An arginine on a helix of the nitrogen fixation protein NifU from Acetobacter was the most distinctive residue of this site, with a long side chain able to offer both a surface for packing and a charged, hydrogen-bonding tip. The site also included a tyrosine and cysteines on loops, along with nonpolar residues on helices.

The target sequence was: MTHTGDVAALYDELIVGRSRQPQFNGHLENPQATGEGRNPLCGDKTRVEIGVEEYHISAVRHVTRGCAICLAAADLMAERVTGLKKAEALTVAQKFSAMLVGDESHSSSGTEETELGILTIFSPLQSHRARIRCAELPWVALKEALSHVDI

The starting design, a minibinder of 91 residues, was: MSFEERLARLFRRVEEEASEENLERLARAIKGHNLKAFEYFAEELSAWDFANYATMKYFPKLEAELYEKLARAIMKVFDENYEEYMRRKRQ

Folding the sequences together gives this model.
Amino acid sequence: MTHTGDVAALYDELIVGRSRQPQFNGHLENPQATGEGRNPLCGDKTRVEIGVEEYHISAVRHVTRGCAICLAAADLMAERVTGLKKAEALTVAQKFSAMLVGDESHSSSGTEETELGILTIFSPLQSHRARIRCAELPWVALKEALSHVDI
Amino acid sequence: MSFEERLARLFRRVEEEASEENLERLARAIKGHNLKAFEYFAEELSAWDFANYATMKYFPKLEAELYEKLARAIMKVFDENYEEYMRRKRQ
């Protein structure tokens, strides 16, 4: 019997607040690359635009259609990876995915919170496997965008 | 028959045949039993979030393809009731 608390944790004030008032939604005037994530099974979609200066992600914006989980995940991803090098952003993406699937081979406790920061609020999705896709979609788009950057 | 027993029977029919009719019967039962949640999501969030809420609450291990079909049915039932609910709320 599932506790109501598991669902309430995912729909907490932070996730709901960011989905309703995203801080990184929209477009860049001159993006260096773009990427898309689509879920053909349910229709969730996100488009990510990135700006790059030298070897760092200087700006991230997204346009996301989806549930509150997908919207918040896109916005918090943009916040977390802005300012990182490409390799660092890809490492965060890898750690985020590992947290969601419960891959214990990748981490000791504590290191995920340091590297993921606010993204750890999505950890309850480990118990809701069908929904992991909602939180992963923005990262699919980011990885595509980053693949077009040769720095 | 408890709601949980009714839910299990409706879900078994969906597992046997994921027809639109079977999915909608299950979705209507879920919405009818969760009227406070429906009201919250109608006012604060979306049909997609209500579908997420309901599927996570009742079917936490649902595989992705069946989740999609059920979520769409729940959203359809939500949308059918949304305009009338919002209209009555604003009177």
């Amino acid at each position: 019997m599932t506790h109501t608390g598991d669902v309430a944790a995912l729909y907490d004030e932070l996730i709901v607040g960011r989905s309703r008032q995203p801080q990184f939604n929209g477009h860049l005037e001159n993006p260096q690359a773009t990427g898309e994530g689509r879920n053909p099974l349910c229709g969730d979609k996100t488009r990510v635009e990135i700006g790059v200066e030298e070897y760092h992600i200087s700006a991230v914006r997204h346009v996301t259609r989806g549930c509150a989980i997908c919207l918040a995940a896109a916005d918090l991803m943009a916040e977390r990876v802005t300012g990182l090098k490409k390799a660092e952003a890809l490492t965060v993406a890898q750690k985020f995915s590992a947290m969601l699937v419960g891959d214990e081979s990748h981490s000791s406790s504590g290191t995920e919170e340091t590297e993921l920061g606010i993204l750890t609020i999505f950890s309850p999705l480990q118990s809701h496997r069908a929904r992991i896709r909602c939180a992963e979609l923005p990262w699919v788009a980011l990885k595509e965008a980053l693949s077009h950057v040769d720095i | 028959m408890s709601f949980e027993e009714r839910l299990a029977r409706l879900f078994r029919r969906v597992e046997e045949e994921a027809s639109e009719e079977n999915l909608e019967r299950l979705a209507r039962a879920i919405k009818g039993h969760n009227l406070k949640a429906f009201e919250y999501f109608a006012e604060e969030l979306s049909a997609w979030d209500f579908a997420n809420y309901a599927t996570m609450k009742y079917f936490p291990k649902l595989e992705a393809e069946l989740y999609e079909k059920l979520a769409r049915a729940i959203m359809k039932v939500f949308d059918e009731n949304y305009e009338e609910y919002m209209r009555r709320k604003r009177q």

All structures and effects on binding described here were computed, not measured, and reflect how a structure prediction model judged the interface. Each design made one swap in the incumbent, the best binder up to that point.

The first design carried M56S in helix 4 of the binder, and the predicted effect on binding was negative. Serine took away a long, flexible nonpolar side chain. Neither the start nor the variant could be placed on the target with confidence, so no particular contact could be blamed.

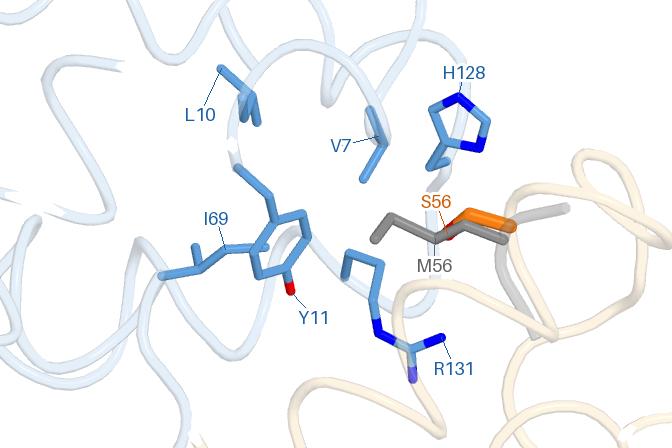
The binder's M56S swap, with the old side chain in gray, the new one in orange, and target residues including V7, Y11 and H128 in blue. These views use one predicted model apiece and draw its polar contacts as dashes; the text counts only contacts that most of the models share.

Should the binder carry N52D, also in helix 4, its affinity was expected to fall. Aspartate kept the shape of asparagine but replaced a neutral amide with a negative charge. The pose remained uncertain, leaving the cause open, and N52 stayed.

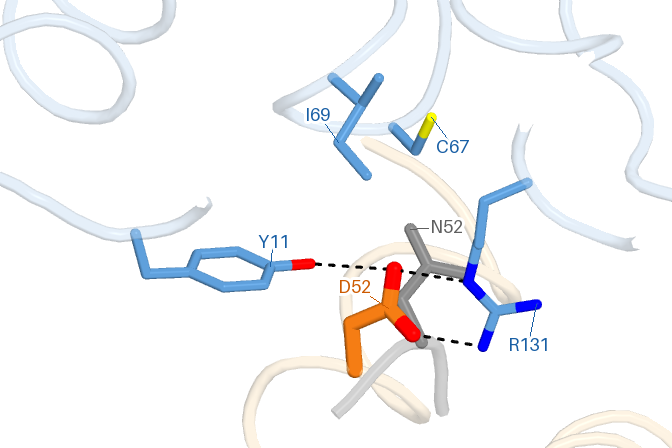
The binder's N52D swap, with target residues Y11, C67, I69 and R131.

Predicted binding after D49F deteriorated. This put a large aromatic ring in place of a short acidic side chain in helix 4. With no dependable pose on either side of the comparison, there were no contacts to explain the drop, and the start remained the incumbent.

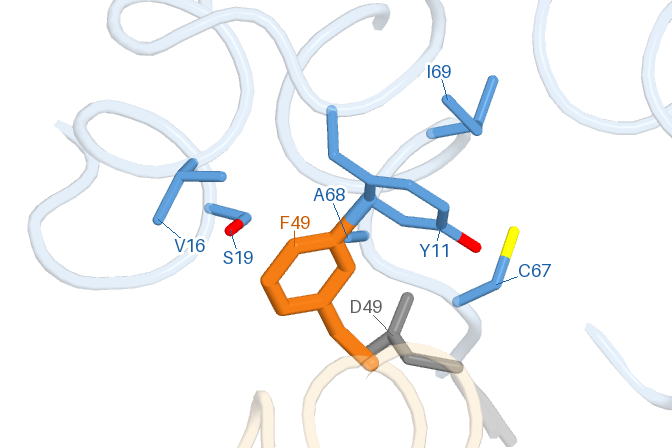
The binder's D49F swap, with target residues including Y11, C67 and A68.

The computed effect of L45R, in helix 3, was negative. A compact hydrophobic side chain became a long, charged one, which is generally harder to bury. The model again settled on no reliable arrangement of the complex, and leucine was retained.

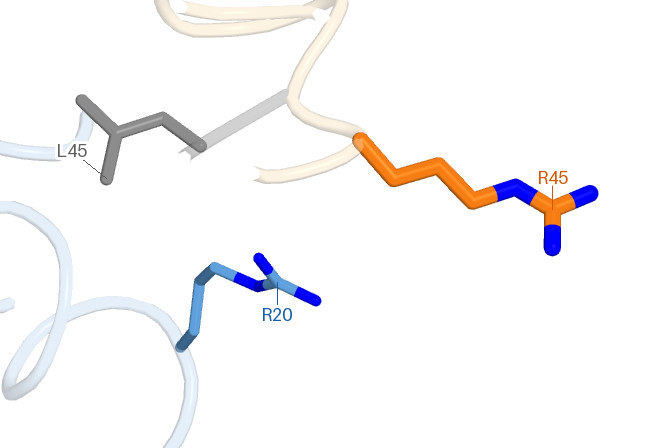
The binder's L45R swap, with target R20 and the old binder superimposed on the new pose.

With W48R in helix 4, the binder's affinity was predicted to rise sharply. A confident pose emerged, in which binder R48 rested against target C67. It also lay near target R131, a pairing of like charges, so attraction to that residue could not explain the gain. Possibly the slender, flexible arginine fitted where the rigid tryptophan ring had not. This design became the incumbent, and R48 was carried forward.

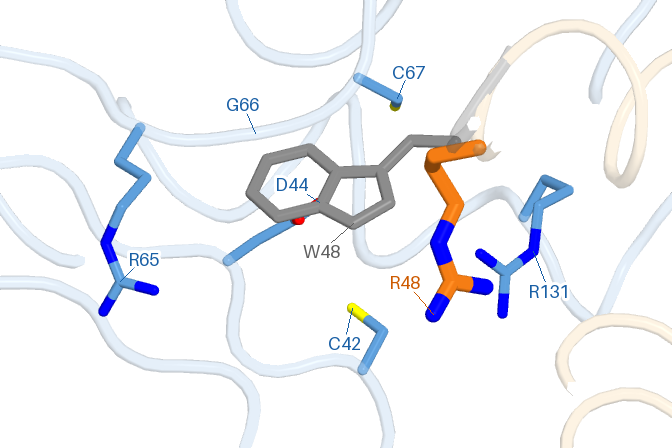
The binder's W48R swap, with target residues including C42, D44, C67 and R131.

Modelled binding after L45W deteriorated severely. In the incumbent, this helix 3 leucine nestled against target Y11, V16 and R20, whereas with tryptophan the binder no longer docked reliably. Hydrophobic character alone was evidently not enough, and the larger ring may have been too bulky for the space.

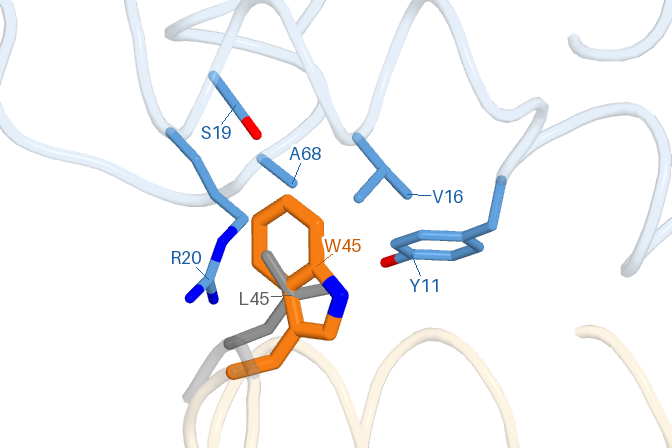
The binder's L45W swap, with target residues Y11, V16, S19, R20 and A68.

The predicted effect of L45Q was strongly negative. Glutamine was much closer to leucine in size, yet the packing against target Y11, V16 and R20 again gave way to an uncertain pose. Together with the arginine and tryptophan designs, this suggested that the position needed both moderate size and a nonpolar surface. Binder L45 stayed.

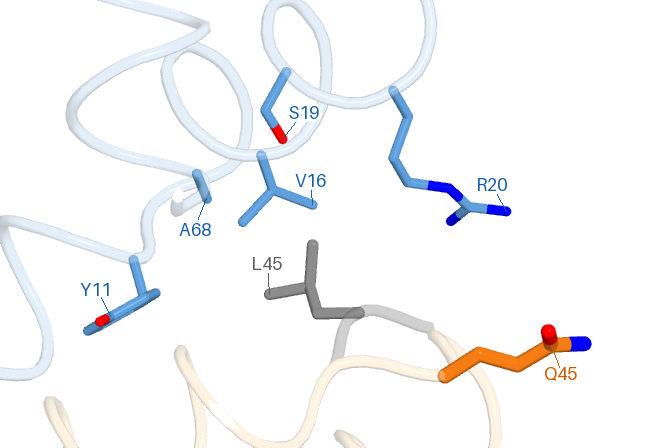
The binder's L45Q swap, overlaid on the earlier design's pose, with target residues including Y11, V16 and R20.

Should the binder carry K57M in helix 4, its affinity was expected to fall steeply. The lysine had leaned on target T4, near the start of that chain, and the methionine variant had no trustworthy pose. Because methionine has a similar reach, the loss of the charged tip may have mattered, although the contact with T4 did not explain so large a drop. Lysine was kept.

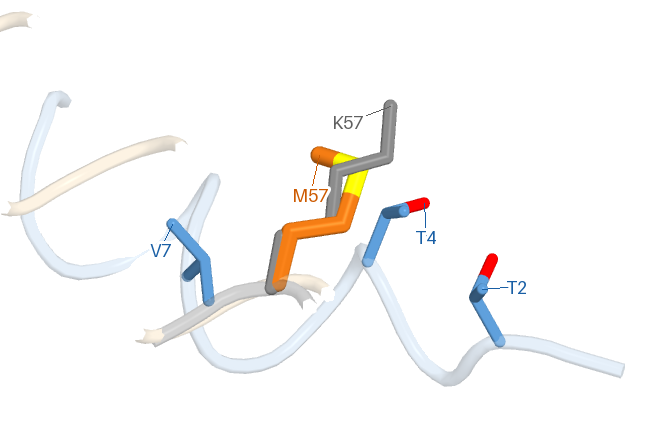
The binder's K57M swap, overlaid on the earlier design's pose, with target residues T2, T4 and V7.

Computed binding after Y40W, in helix 3, improved. Tyrosine and tryptophan alike only grazed target V16, so the contacts gave no clear reason. A broader ring might have covered the edge of the interface better or steadied the binder's own helices. The design became the incumbent, carrying W40 alongside R48.

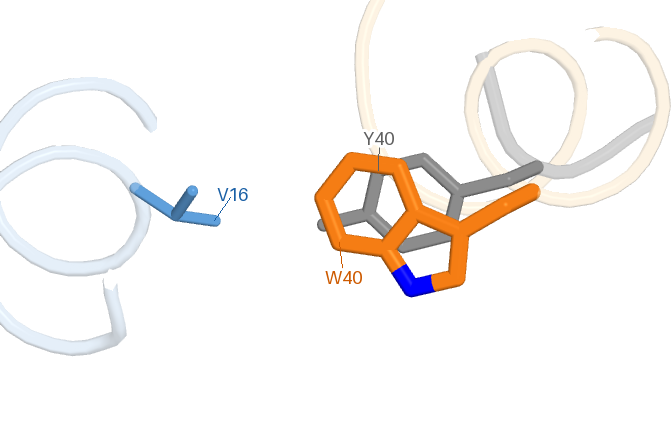
The binder's Y40W swap, with target V16.

The effect of R72Y, in helix 5, was predicted to be negative. The arginine had donated a hydrogen bond to the backbone of target L41, in a loop, while tyrosine made no lasting contact with the target. The reach and flexibility of arginine probably let it meet a backbone carbonyl that a stiff ring could not, and R72 was retained.

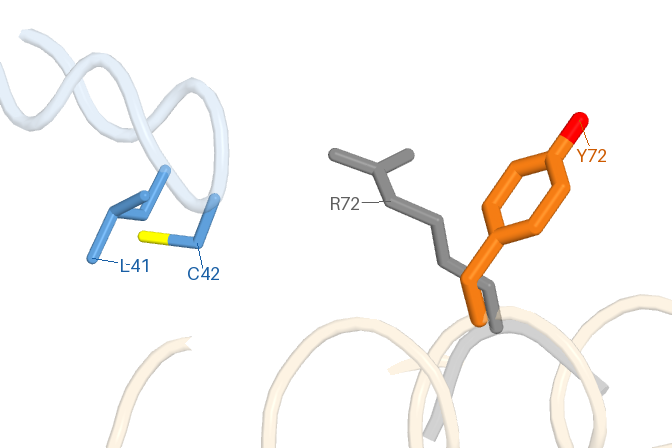
The binder's R72Y swap, with target residues L41 and C42.

With F41A in helix 3, the binder's modelled affinity fell a long way. The phenylalanine had pressed against target Y11, and alanine had no persistent contact there. Binder W40 and D49 picked up packing against Y11, and D49 against target C67, but binder L45 lost its hold on target R20 and A68. The ring therefore seemed both to cover Y11 and to help seat its helix, roles for which the new contacts did not compensate. The swap was dropped.

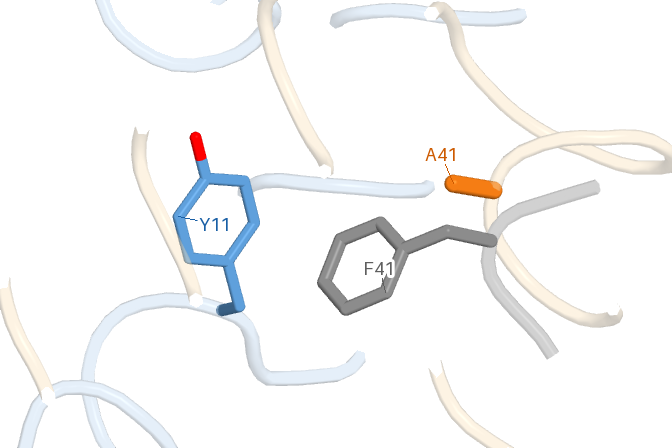
The binder's F41A swap, with target Y11.

Predicted binding after Y58L, in helix 4, weakened. Neither side chain kept in steady touch with the target. Elsewhere, binder D49 gained packing against target Y11 and binder N52 gained a hydrogen bond to target R131, so the contacts did not account for the decline. The tyrosine may have supported the binder's own fold, and it stayed.

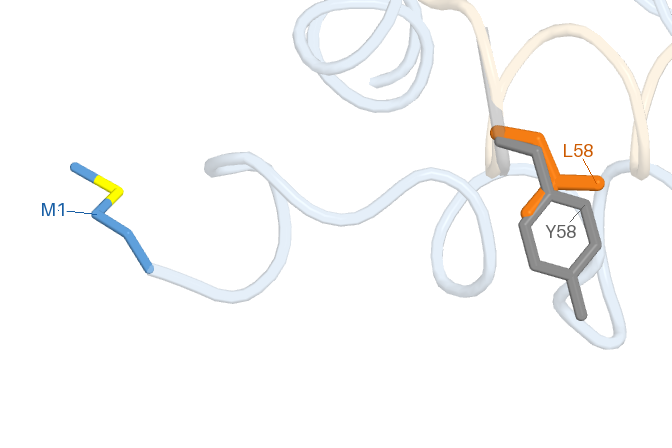
The binder's Y58L swap, with target M1.

The computed effect of Y67S, in helix 5, was positive. The tyrosine had lain against target A130 and R131, whereas serine formed hydrogen bonds with R131, including through backbone. Binder T55 also gained a hydrogen bond to R131. In the binder's loop, P60 came to rest against target H128 and made a backbone-to-backbone hydrogen bond with target R129. A small polar residue apparently let this stretch of the target approach more closely than the ring had allowed. S67 joined W40 and R48 in the new incumbent.

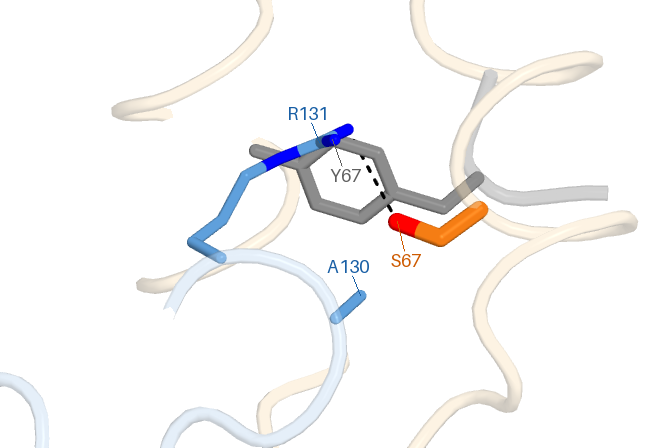
The binder's Y67S swap, with target residues A130 and R131.

Should the binder carry D49S in helix 4, its affinity was predicted to drop sharply. The aspartate had sat against target A68 and hydrogen-bonded to its backbone, and with serine the pose became unreliable. A carboxylate is a good partner for an exposed backbone NH, such as those at the start of a helix. Serine was probably too short and weak an acceptor to substitute, and the phenylalanine tried earlier offered no comparable group. D49 was kept.

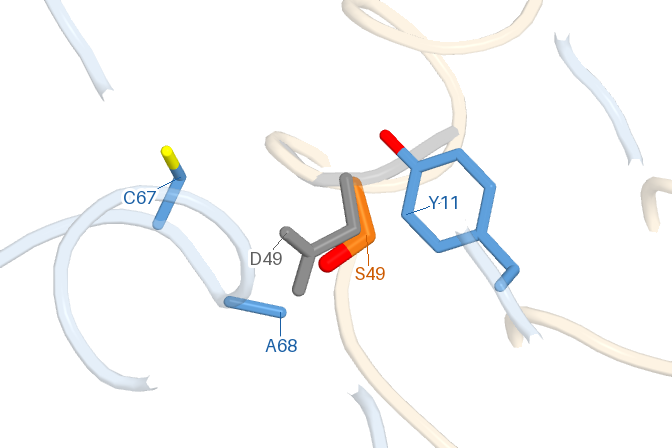
The binder's D49S swap, overlaid on the earlier design's pose, with target residues Y11, C67 and A68.

Modelled binding after S67W deteriorated greatly. Tryptophan lay against target A130 and R131, much as tyrosine had, and the serine's hydrogen bonds disappeared. So did the bond from binder T55 to R131 and the contacts of binder P60 with target H128 and R129. This reversal supported the inference that a bulky ring here held the surrounding polar groups apart. The incumbent kept S67.

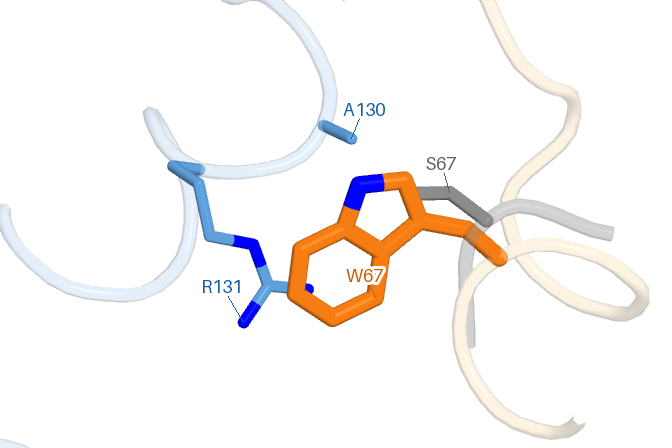
The binder's S67W swap, with target residues A130 and R131.

The predicted effect of K61E, in the loop between binder helices 4 and 5, was about neutral. Both lysine and glutamate merely brushed target S127. Tolerance of a full charge reversal suggested a side chain facing mostly toward solvent, and the incumbent was left unchanged.

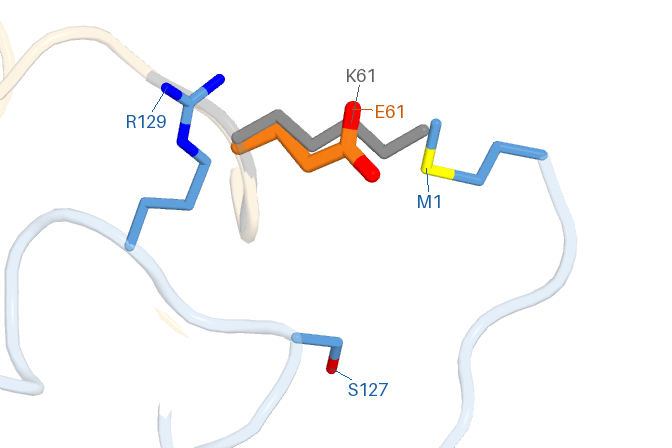
The binder's K61E swap, with target residues M1, S127 and R129.

With T55I in helix 4, the binder's affinity was expected to fall. Isoleucine kept the branched shape of threonine but lacked its hydroxyl, and the hydrogen bond to target R131 became plain packing. Binder E68 also lost its salt bridge with R131, although binder P60 gained a backbone hydrogen bond with target A130. The hydroxyl may have helped orient the arginine for its other partners, and T55 stayed.

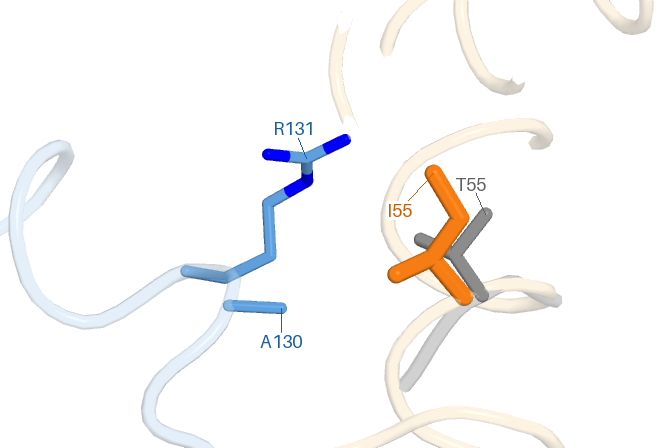
The binder's T55I swap, with target residues A130 and R131.

Computed binding after E68D, in helix 5, declined. The glutamate had packed against target L41 and C42 while forming a salt bridge with target R131. The shorter aspartate kept the bridge and the L41 contact but no longer reached C42, and binder P60 lost its backbone bond with target R129. Binder R48 exchanged its proximity to R131 for a salt bridge with target D44, a seemingly favorable change that was not enough. Length appeared to matter beyond charge alone, and E68 was retained.

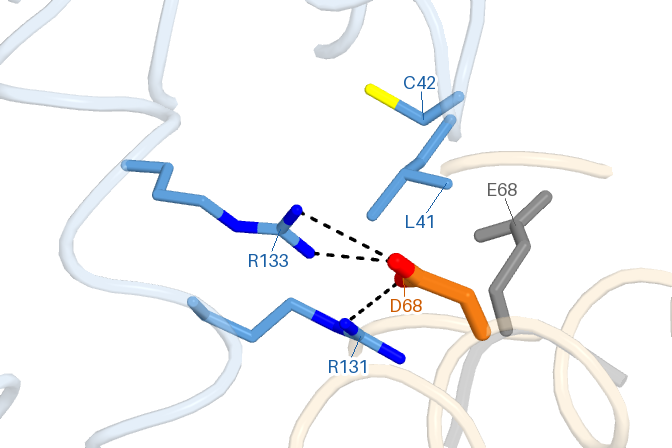
The binder's E68D swap, with target residues L41, C42, R131 and R133.

The best design overall combined Y40W, W48R and Y67S. It ranked far above the start in predicted binding and had a confidently modelled interface.

Its sequence was: MSFEERLARLFRRVEEEASEENLERLARAIKGHNLKAFEWFAEELSARDFANYATMKYFPKLEAELSEKLARAIMKVFDENYEEYMRRKRQ

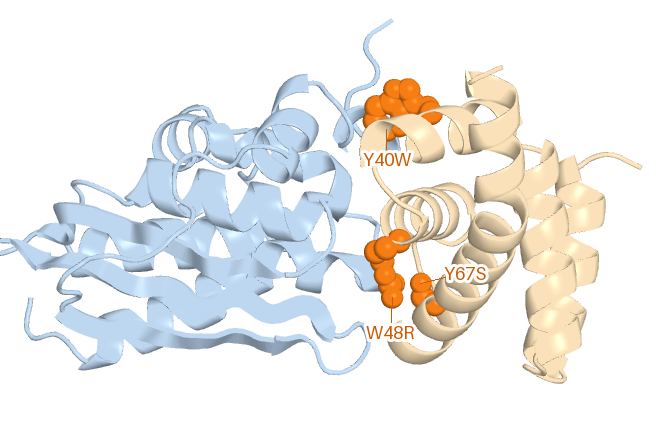
The whole final complex, with the target in pale blue, the binder in pale orange, and the side chains that differ from the start as orange spheres.

The predictions favored a binder that met target Y11 and its neighbors with well-fitted nonpolar side chains. Binder position 45 did best with leucine, which in the final model touched target Y11, V16, R20 and A68, and position 41 preferred its aromatic ring to alanine. Tryptophan was favored at binder position 40 and also lay against Y11 in that model. Binder M56 spanned target V7, L10, Y11, H128 and R131, consistent with a need for a long hydrophobic side chain. Binder Y53 against target V7 and Y11, and the salt bridge from binder E44 to target R20, completed this patch, though neither position was varied.

Around target R131, the predictions favored polar groups of suitable length on the binder: a small serine at 67, a hydroxyl at 55, a neutral amide at 52 and a full-length glutamate at 68, with room for P60 to meet target H128 and R129. They also favored side chains that bonded to the target's backbone, namely aspartate at binder position 49 for target A68 and arginine at 72 for target L41. Arginine at binder position 48, beside target C67, and lysine at 57 were strongly preferred to the alternatives tried, for reasons the contacts left unclear.

The predictions argued against tryptophan at binder positions 45, 48 and 67, polar residues at 45, trimming 41, 56, 58 or 68, and giving up the hydrogen bonds made by 49, 55 and 72. Loop position 61 tolerated either charge. Added packing was generally a poor trade in these models when it cost a hydrogen bond to target R131.